The target is the bleomycin resistance protein from Bacteroidota.

Target sequence: MLTSINPKLPMRNKAASREFYIEKLGFSFFGNADYDGYLMVEKESIQIHFFEFKELNPLENYGQVYIRTNNIEDWYKLAIDMNLMLPKAGHLEIKPWGMKEFSLLDPDHNLLTFGQDI

Starting minibinder sequence: SLEEAKKELAELEKEARELQKEMKNNEEATEDRANLRLLLTEYEQLKAHLAQMGDDDIEPLRKLASQIREAMEAIRAFSQ

Computed backbone of the complex, before any changes:
């Protein structure tokens, strides 16, 4: 029995990622120790891990996750209130494939798409 | 027609991907390139949806094509 899966995404600057995910998105630090070059964050039942890659070109980063939620309007309001980076097409909207979605970019251009069944 | 809309969008997708390659190091177009990246992901999702559902509504295809054209125009403005 598999028990979980956690994405591993690149980050150039751990402090910037910590600010984005913990301070702005409200995730919590996960782990017993604060290791150099690695960051684990959690929120409710999900975790996201980050490995340091200082030479990353964010314009070539295809890191992404799809985050399912049951309160997407609350998450969208948080993103707007915290002035996070949403692509023009990434604002909250019902998509043809039956999901309500919005998308964010983190500091390294990892793409976070939040989705909710309609 | 549905087939004409699909063909137009496929051609736009090819042009959009070429533009991303040409502009891969242009930091001035960062936000518009991020927008185009999202739109190309949504193109793949729309293709899968239409193939699965057999839906002949062309409006999502037209809307996506318009959004891609706008994003490409915005990116090209930075290359001049």
């Amino acid at each position: 029995m598999l028990t979980s899966i956690n994405p591993k995404l690149p980050m150039r600057n751990k402090a910037a990622s910590r600010e984005f995910y913990i301070e702005k998105l409200g995730f919590s630090f996960f782990g017993n120790a604060d290791y150099d070059g690695y960051l684990m964050v959690e929120k409710e039942s999900i975790q996201i891990h980050f490995f340091e890659f200082k030479e990353l070109n964010p314009l070539e980063n295809y890191g992404q996750v799809y985050i399912r939620t049951n309160n997407i309007e609350d998450w969208y309001k948080l993103a707007i209130d915290m002035n996070l980076m949403l692509p023009k097409a990434g604002h909250l909207e019902i998509k043809p494939w039956g999901m309500k979605e919005f998308s964010l970019l983190d500091p390294d251009h990892n793409l976070l798409t939040f989705g909710q069944d309609i | 027609s549905l087939e004409e809309a699909k063909k137009e969008l496929a051609e736009l997708e090819k042009e959009a991907r070429e533009l991303q390659k040409e502009m891969k190091n242009n930091e001035e177009a960062t936000e518009d390139r991020a927008n185009l990246r999202l739109l190309l992901t949504e193109y793949e999702q729309l293709k899968a949806h239409l193939a699965q559902m057999g839906d002949d509504d062309i409006e999502p295809l037209r809307k996506l094509a318009s959004q891609i054209r706008e994003a490409m125009e915005a990116i090209r403005a930075f290359s001049q």

All structures and binding outcomes described here are computed, not measured.

## Step 1

The binder's R37 hydrogen-bonds to the target backbone at N61, G63 and H109 and lies against Y62, while its E27 grazes target L59. What do E27Q and R37E do?

They give a predicted loss, so the starting design remains the template. E37 still meets Y62, but glutamate cannot donate hydrogen bonds as arginine does, which may contribute.

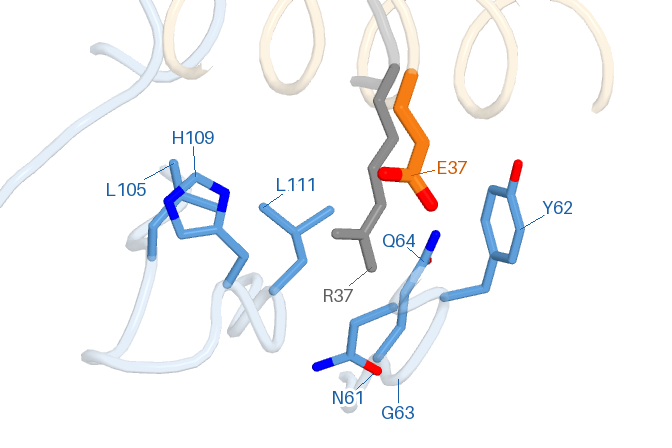
R37E beside target N61, Y62, G63 and H109, with the old side chain gray, the new one orange and target residues blue. Each close-up shows one of several predicted models, with close polar atoms joined by dashes; the description keeps to bonds found in a majority of the models.

## Step 2

On the binder's second helix, Q45 rests against target W97 and L46 against target P96. How do Q45F and L46V fare?

The pair scores far below the template. Both new residues touch W97, but the shorter V46 leaves P96, and binder H49 loses its hold on both target residues. That disruption probably explains the cost.

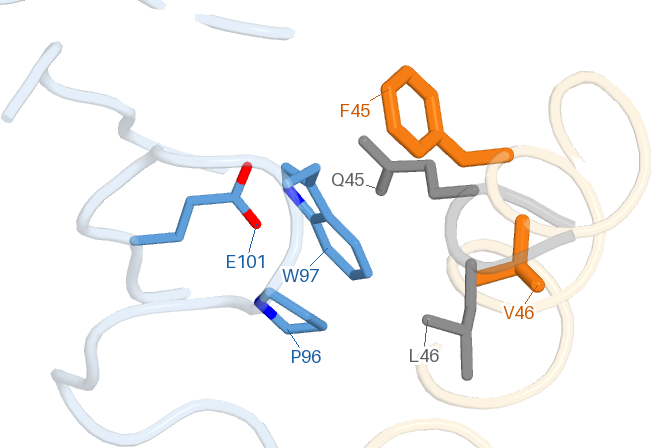
Q45F and L46V near target P96 and W97.

## Step 3

Binder L38 nestles against target P87, A89 and S103, while binder K24 skims the target's N57, L59 and E60. What follows from K24S and L38I?

Affinity is expected to fall. I38 keeps leucine's partners and adds target L111, so the contacts do not explain the result.

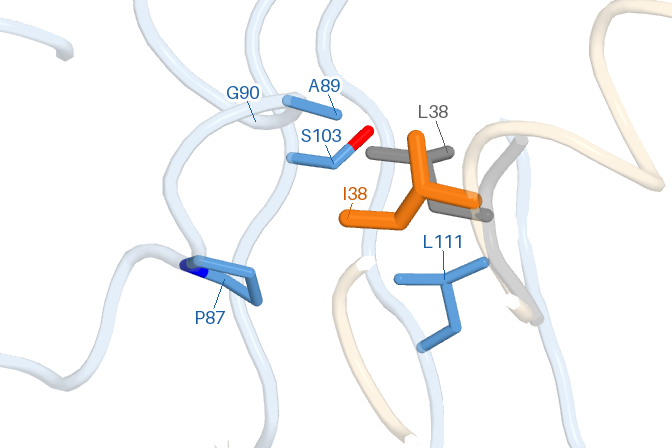
L38I among target P87, A89, S103 and L111.

## Step 4

What about T30H and A34M, where binder T30 touches target L59 and binder A34 lightly meets target M85, P87 and L105?

They are predicted to be harmless, but are not kept. H30 adds target H109 and M34 settles against L105, with no evident net benefit.

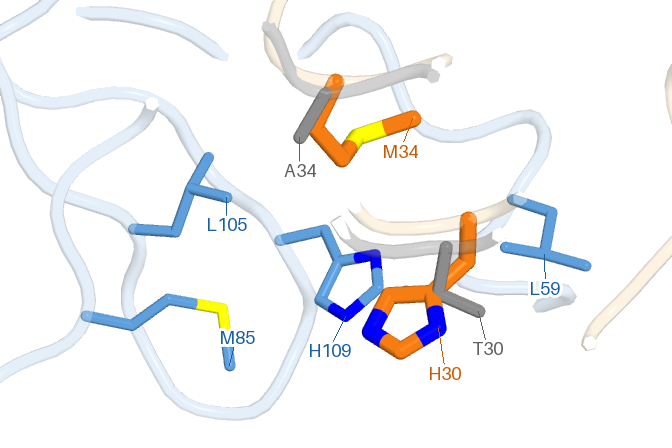
T30H and A34M with target L59, L105 and H109.

## Step 5

Binder N35 hydrogen-bonds to the target backbone at K88 and A89. Binder E42 forms a salt bridge with target K95, touches W97 and lies near the like-charged E101. Where do N35L and E42V lead?

The result is a large predicted loss. L35 touches K88 and A89, and V42 touches W97, but neither nonpolar side chain can make the old polar links, a likely cause.

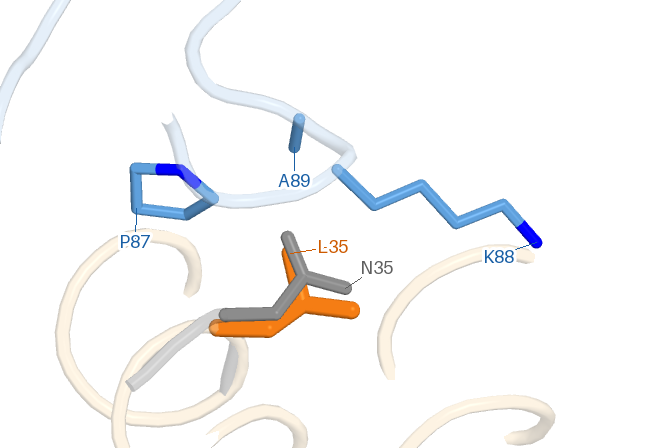
N35L beside target K88 and A89.

## Step 6

Binder H49 lies against target P96 and W97 and hydrogen-bonds to the P96 backbone. What if H49Y accompanies E42N, which replaces the partner of target K95?

The design scores about level with the template, which stays. Both positions keep their packing but lose their polar links. These links seem dispensable here, pointing to N35L as the likelier problem in step 5.

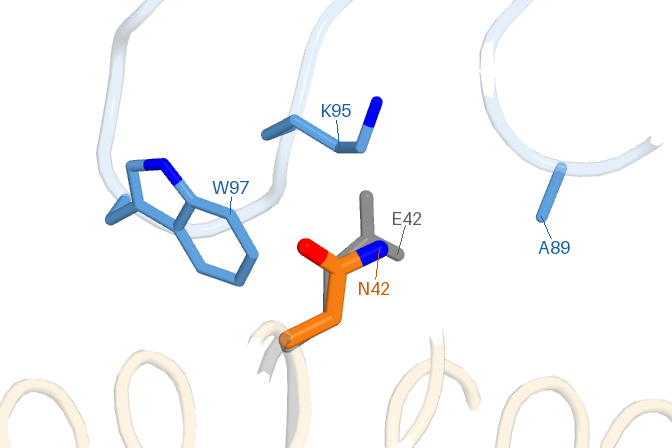
E42N near target K95 and W97.

## Step 7

How does the binder respond to N35I and T41H, given N35's bonds to target K88 and A89 and T41's faint contact with target Q64?

The pair is predicted to be very harmful. The binder cannot be placed reliably, so its new contacts are unknown. Losing N35's hydrogen bonds would fit step 5, although T41H may contribute.

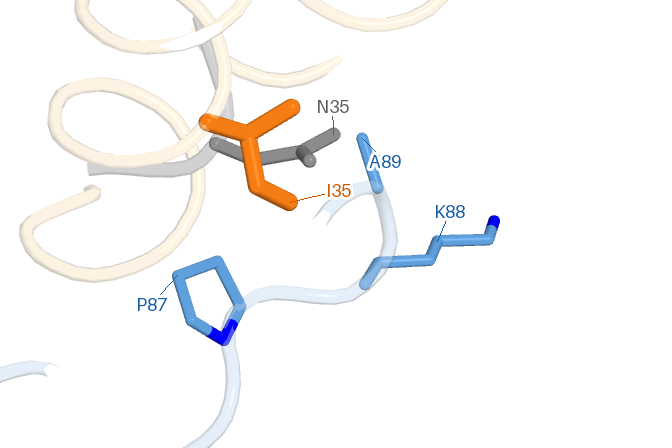
N35I with target P87, K88 and A89.

## Step 8

Binder loop residue N26 brushes target L59, and binder H49 bonds to the backbone of target P96. What comes of N26W and H49M?

They are expected to reduce affinity. W26 stays peripheral, and M49 touches target P96 and W97 without the hydrogen bond. Since step 6 tolerates losing that bond, the missing aromatic ring may matter more.

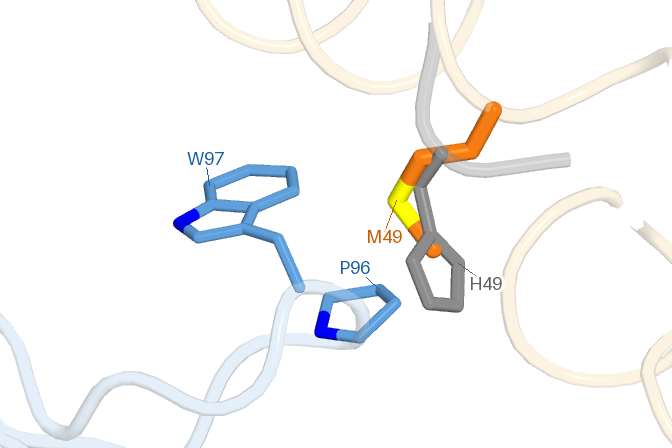
H49M against target P96 and W97.

## Step 9

Binder Q45 and L46 contact target W97 and P96, respectively. What happens with Q45L and L46V?

This is a predicted loss, though smaller than in step 2, so leucine suits position 45 better than phenylalanine alongside V46. Both new residues meet W97, but binder positions 46 and 49 again let go of P96, the probable cause.

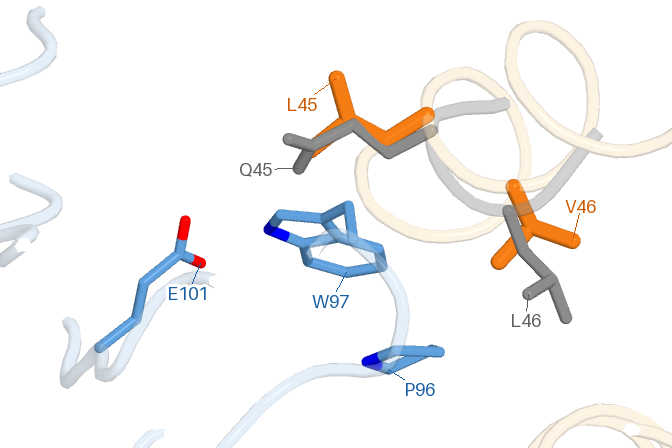
Q45L and L46V beside target P96 and W97.

## Step 10

Binder N26 only skirts target L59, as binder A34 does target M85, P87 and L105. How do N26T and A34R compare?

They score below the template. T26 remains marginal, while R34 hydrogen-bonds to target H109 and the P58 backbone and presses against L59 and L105. These contacts do not explain the loss, though partly burying a charge might.

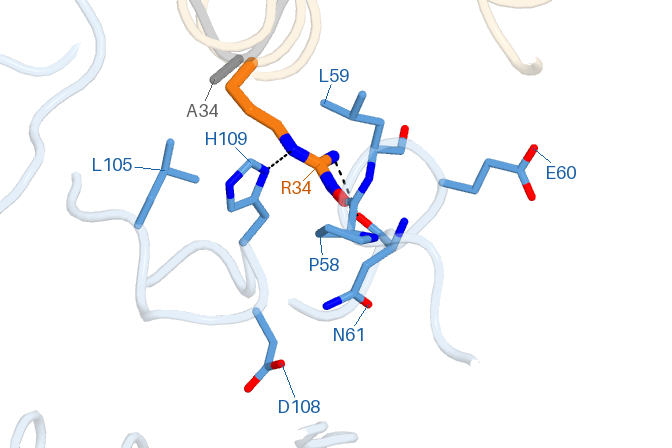
A34R among target P58, L59, L105 and H109.

## Step 11

What is the effect of E27Y and E31K, when binder E27 hardly reaches target L59 and binder E31 rests on target M85?

Together they are predicted to be harmful. Y27 now lies against L59, but K31 leaves M85 and only grazes target L86. The lost packing or the shift toward positive charge could be responsible.

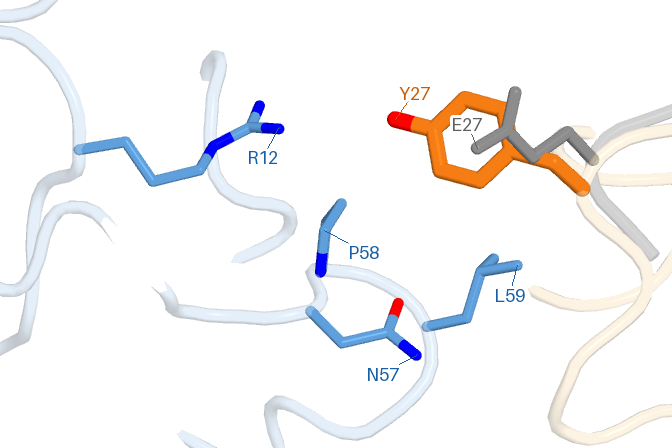
E27Y near target N57, P58 and L59.

## Step 12

Binder E27 sits at the fringe of target L59, and binder L46 covers target P96. What does pairing E27Q with L46V yield?

It yields a predicted loss. Q27 makes little contact, V46 shifts to target W97, and binder H49 loses P96. This pattern accompanies L46V each time, implicating it even though it is not tested alone.

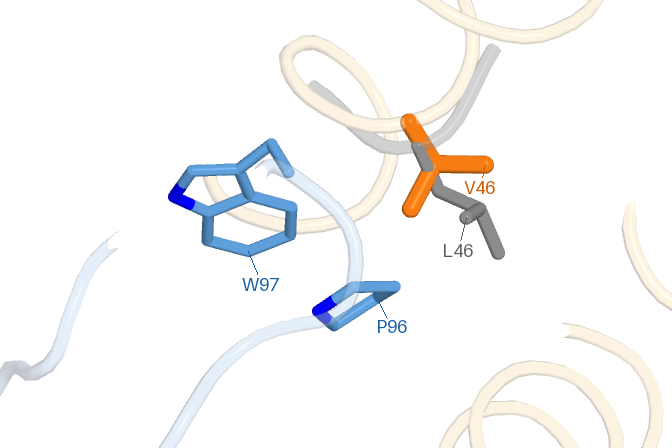
L46V with target P96 and W97.

## Step 13

Binder R37 bonds to the target backbone at N61, G63 and H109, while binder E42 pairs with target K95. What do R37N and E42D bring?

Predicted binding is about unchanged, and the template stays. D42 keeps the salt bridge, but N37 has no stable contact. R37's bonds thus seem replaceable, suggesting that step 1 suffers from the introduced negative charge or from E27Q.

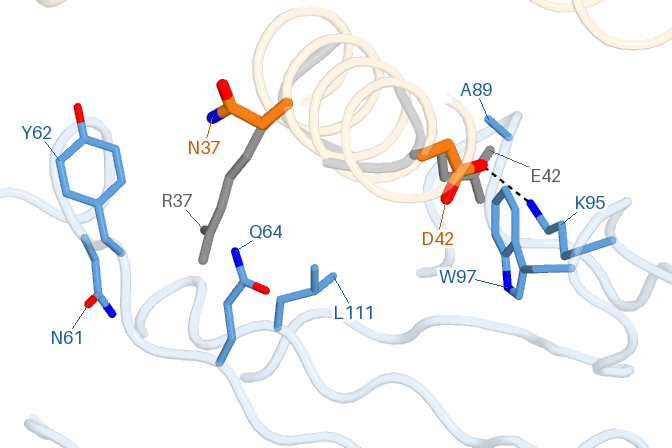
R37N and E42D with target N61, Y62, K95 and W97.

## Step 14

Binder T30 leans on target L59, and binder Q45 on target W97. How do T30S and Q45R turn out?

They produce a predicted gain, and this design becomes the template. S30 only brushes target L59 and H109, while R45 stays against W97. Arginine's flat, positive end may suit the tryptophan ring, but neither change can be credited alone.

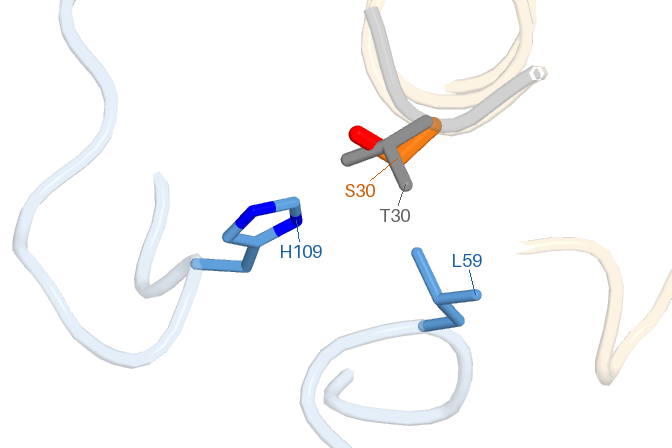
T30S beside target L59 and H109.

## Step 15

In this template, binder E31 touches target M85 and binder E42 bridges to target K95. What if E31D and E42D shorten both?

The changes are predicted to be harmless and are not carried forward. Both aspartates preserve the charge and contacts, so the extra length appears unnecessary.

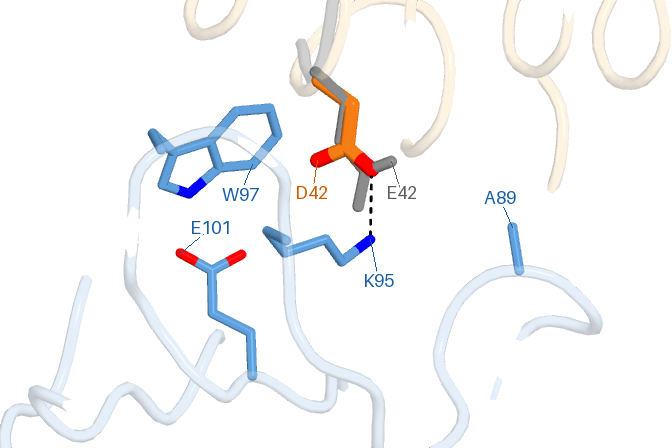
E42D near target K95, W97 and E101.

## Step 16

Binder A34 now rests on target L105, while binder N35 bonds to target K88 and A89. What results from A34G and N35D?

The design scores below the template. D35 retains the modelled bonds, but G34 scarcely reaches L105, and binder R33 loses a hydrogen bond to the backbone of target L59. Glycine may loosen the helix, or aspartate's charge may be costly to bury.

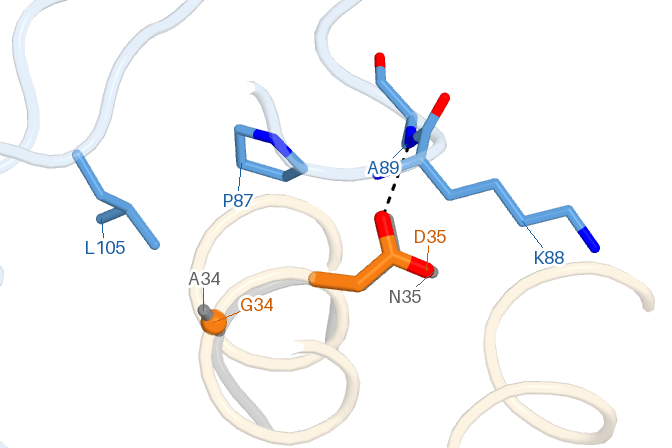
A34G and N35D with target K88, A89 and L105.

## Step 17

Binder R37 bonds to the target backbone at N61, G63 and H109, as binder H49 does at P96. How do R37Y and H49I perform?

Weaker binding is predicted. Y37 forms new hydrogen bonds to target Q64 and the Y62 backbone, while I49 touches target P96 and W97 without one. As in step 8, losing the ring at position 49 is a plausible cause.

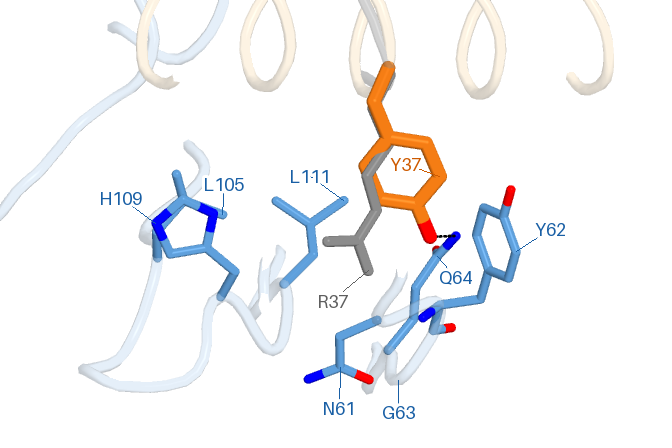
R37Y among target Y62, Q64 and L111.

## Step 18

Binder L38 contacts target P87, A89 and S103, and E70, on the binder's third helix, just reaches target K88. What about L38I with E70Q?

The combination is expected to reduce affinity. I38 again adds target L111, but binder N35 loses its bond to K88. Both designs containing I38 fall short, so branching near the backbone may fit poorly here.

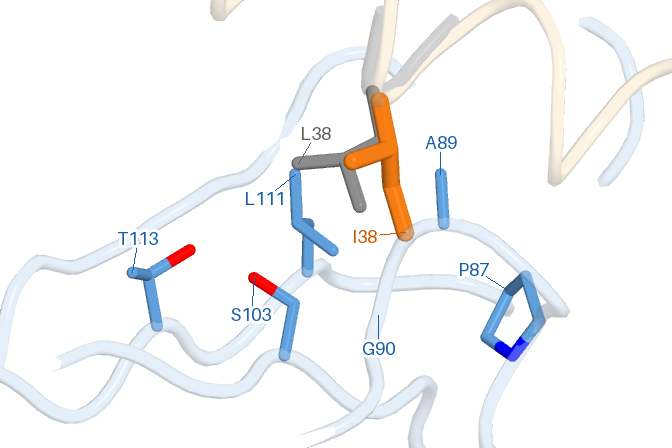
L38I beside target P87, A89, S103 and L111.

## Step 19

Binder R33 hydrogen-bonds to the backbone of target L59, and binder E42 pairs with target K95 close to E101. What do R33V and E42H do?

They are predicted to be helpful and enter the template. V33 lies against L59, H42 against target W97, and binder L38 gains target L111. The salt bridge goes, but so does the like-charge encounter with E101. Step 6 removes both without a gain, so improved packing may matter, though the two changes cannot be separated.

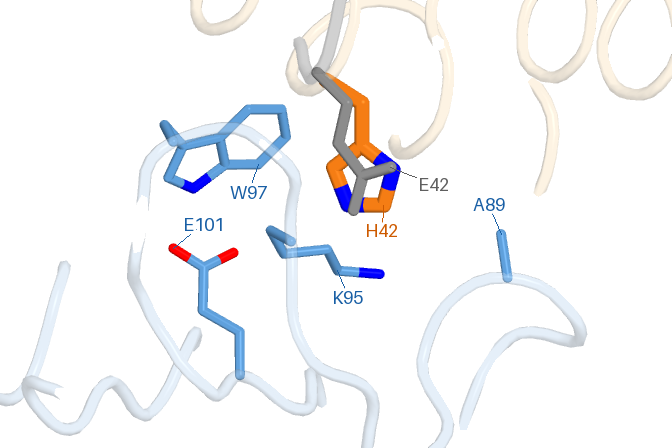
E42H near target K95, W97 and E101.

## What the predictions favor

The best design carries T30S, R33V, E42H and Q45R, and scores far above the start.

Final sequence: SLEEAKKELAELEKEARELQKEMKNNEEASEDVANLRLLLTHYERLKAHLAQMGDDDIEPLRKLASQIREAMEAIRAFSQ

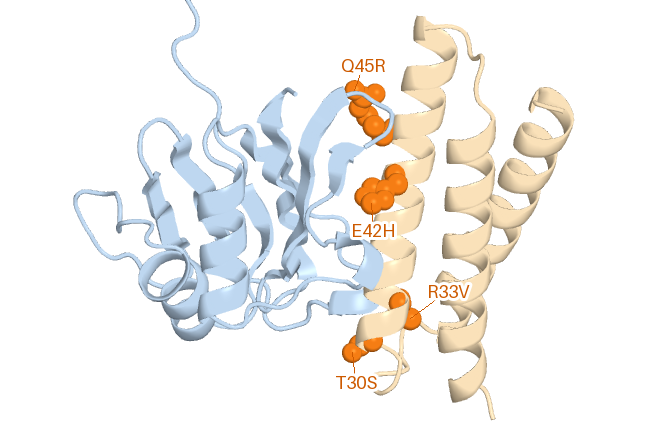
The final complex, with the target pale blue, the binder pale orange and side chains that differ from the start as orange spheres.

The binder's second helix carries most of the interface, supported by salt bridges from binder K24, K63 and E70 to target E60, E93 and K88, respectively. Because changes come in pairs, individual preferences are inferences.

The predictions favor asparagine at binder position 35 for bonding to the target backbone, leucine at 38, and small residues at 30 and 33 beside target L59. Around target P96 and W97, they favor histidine at binder position 42, arginine at 45, leucine at 46 and an aromatic ring at 49. They disfavor nonpolar residues at 35, isoleucine at 38, valine at 46, glycine or arginine at 34, and charge reversals at 31 or 37. Preserving the fit against target K88, A89, P96 and W97 appears to matter more than adding contacts.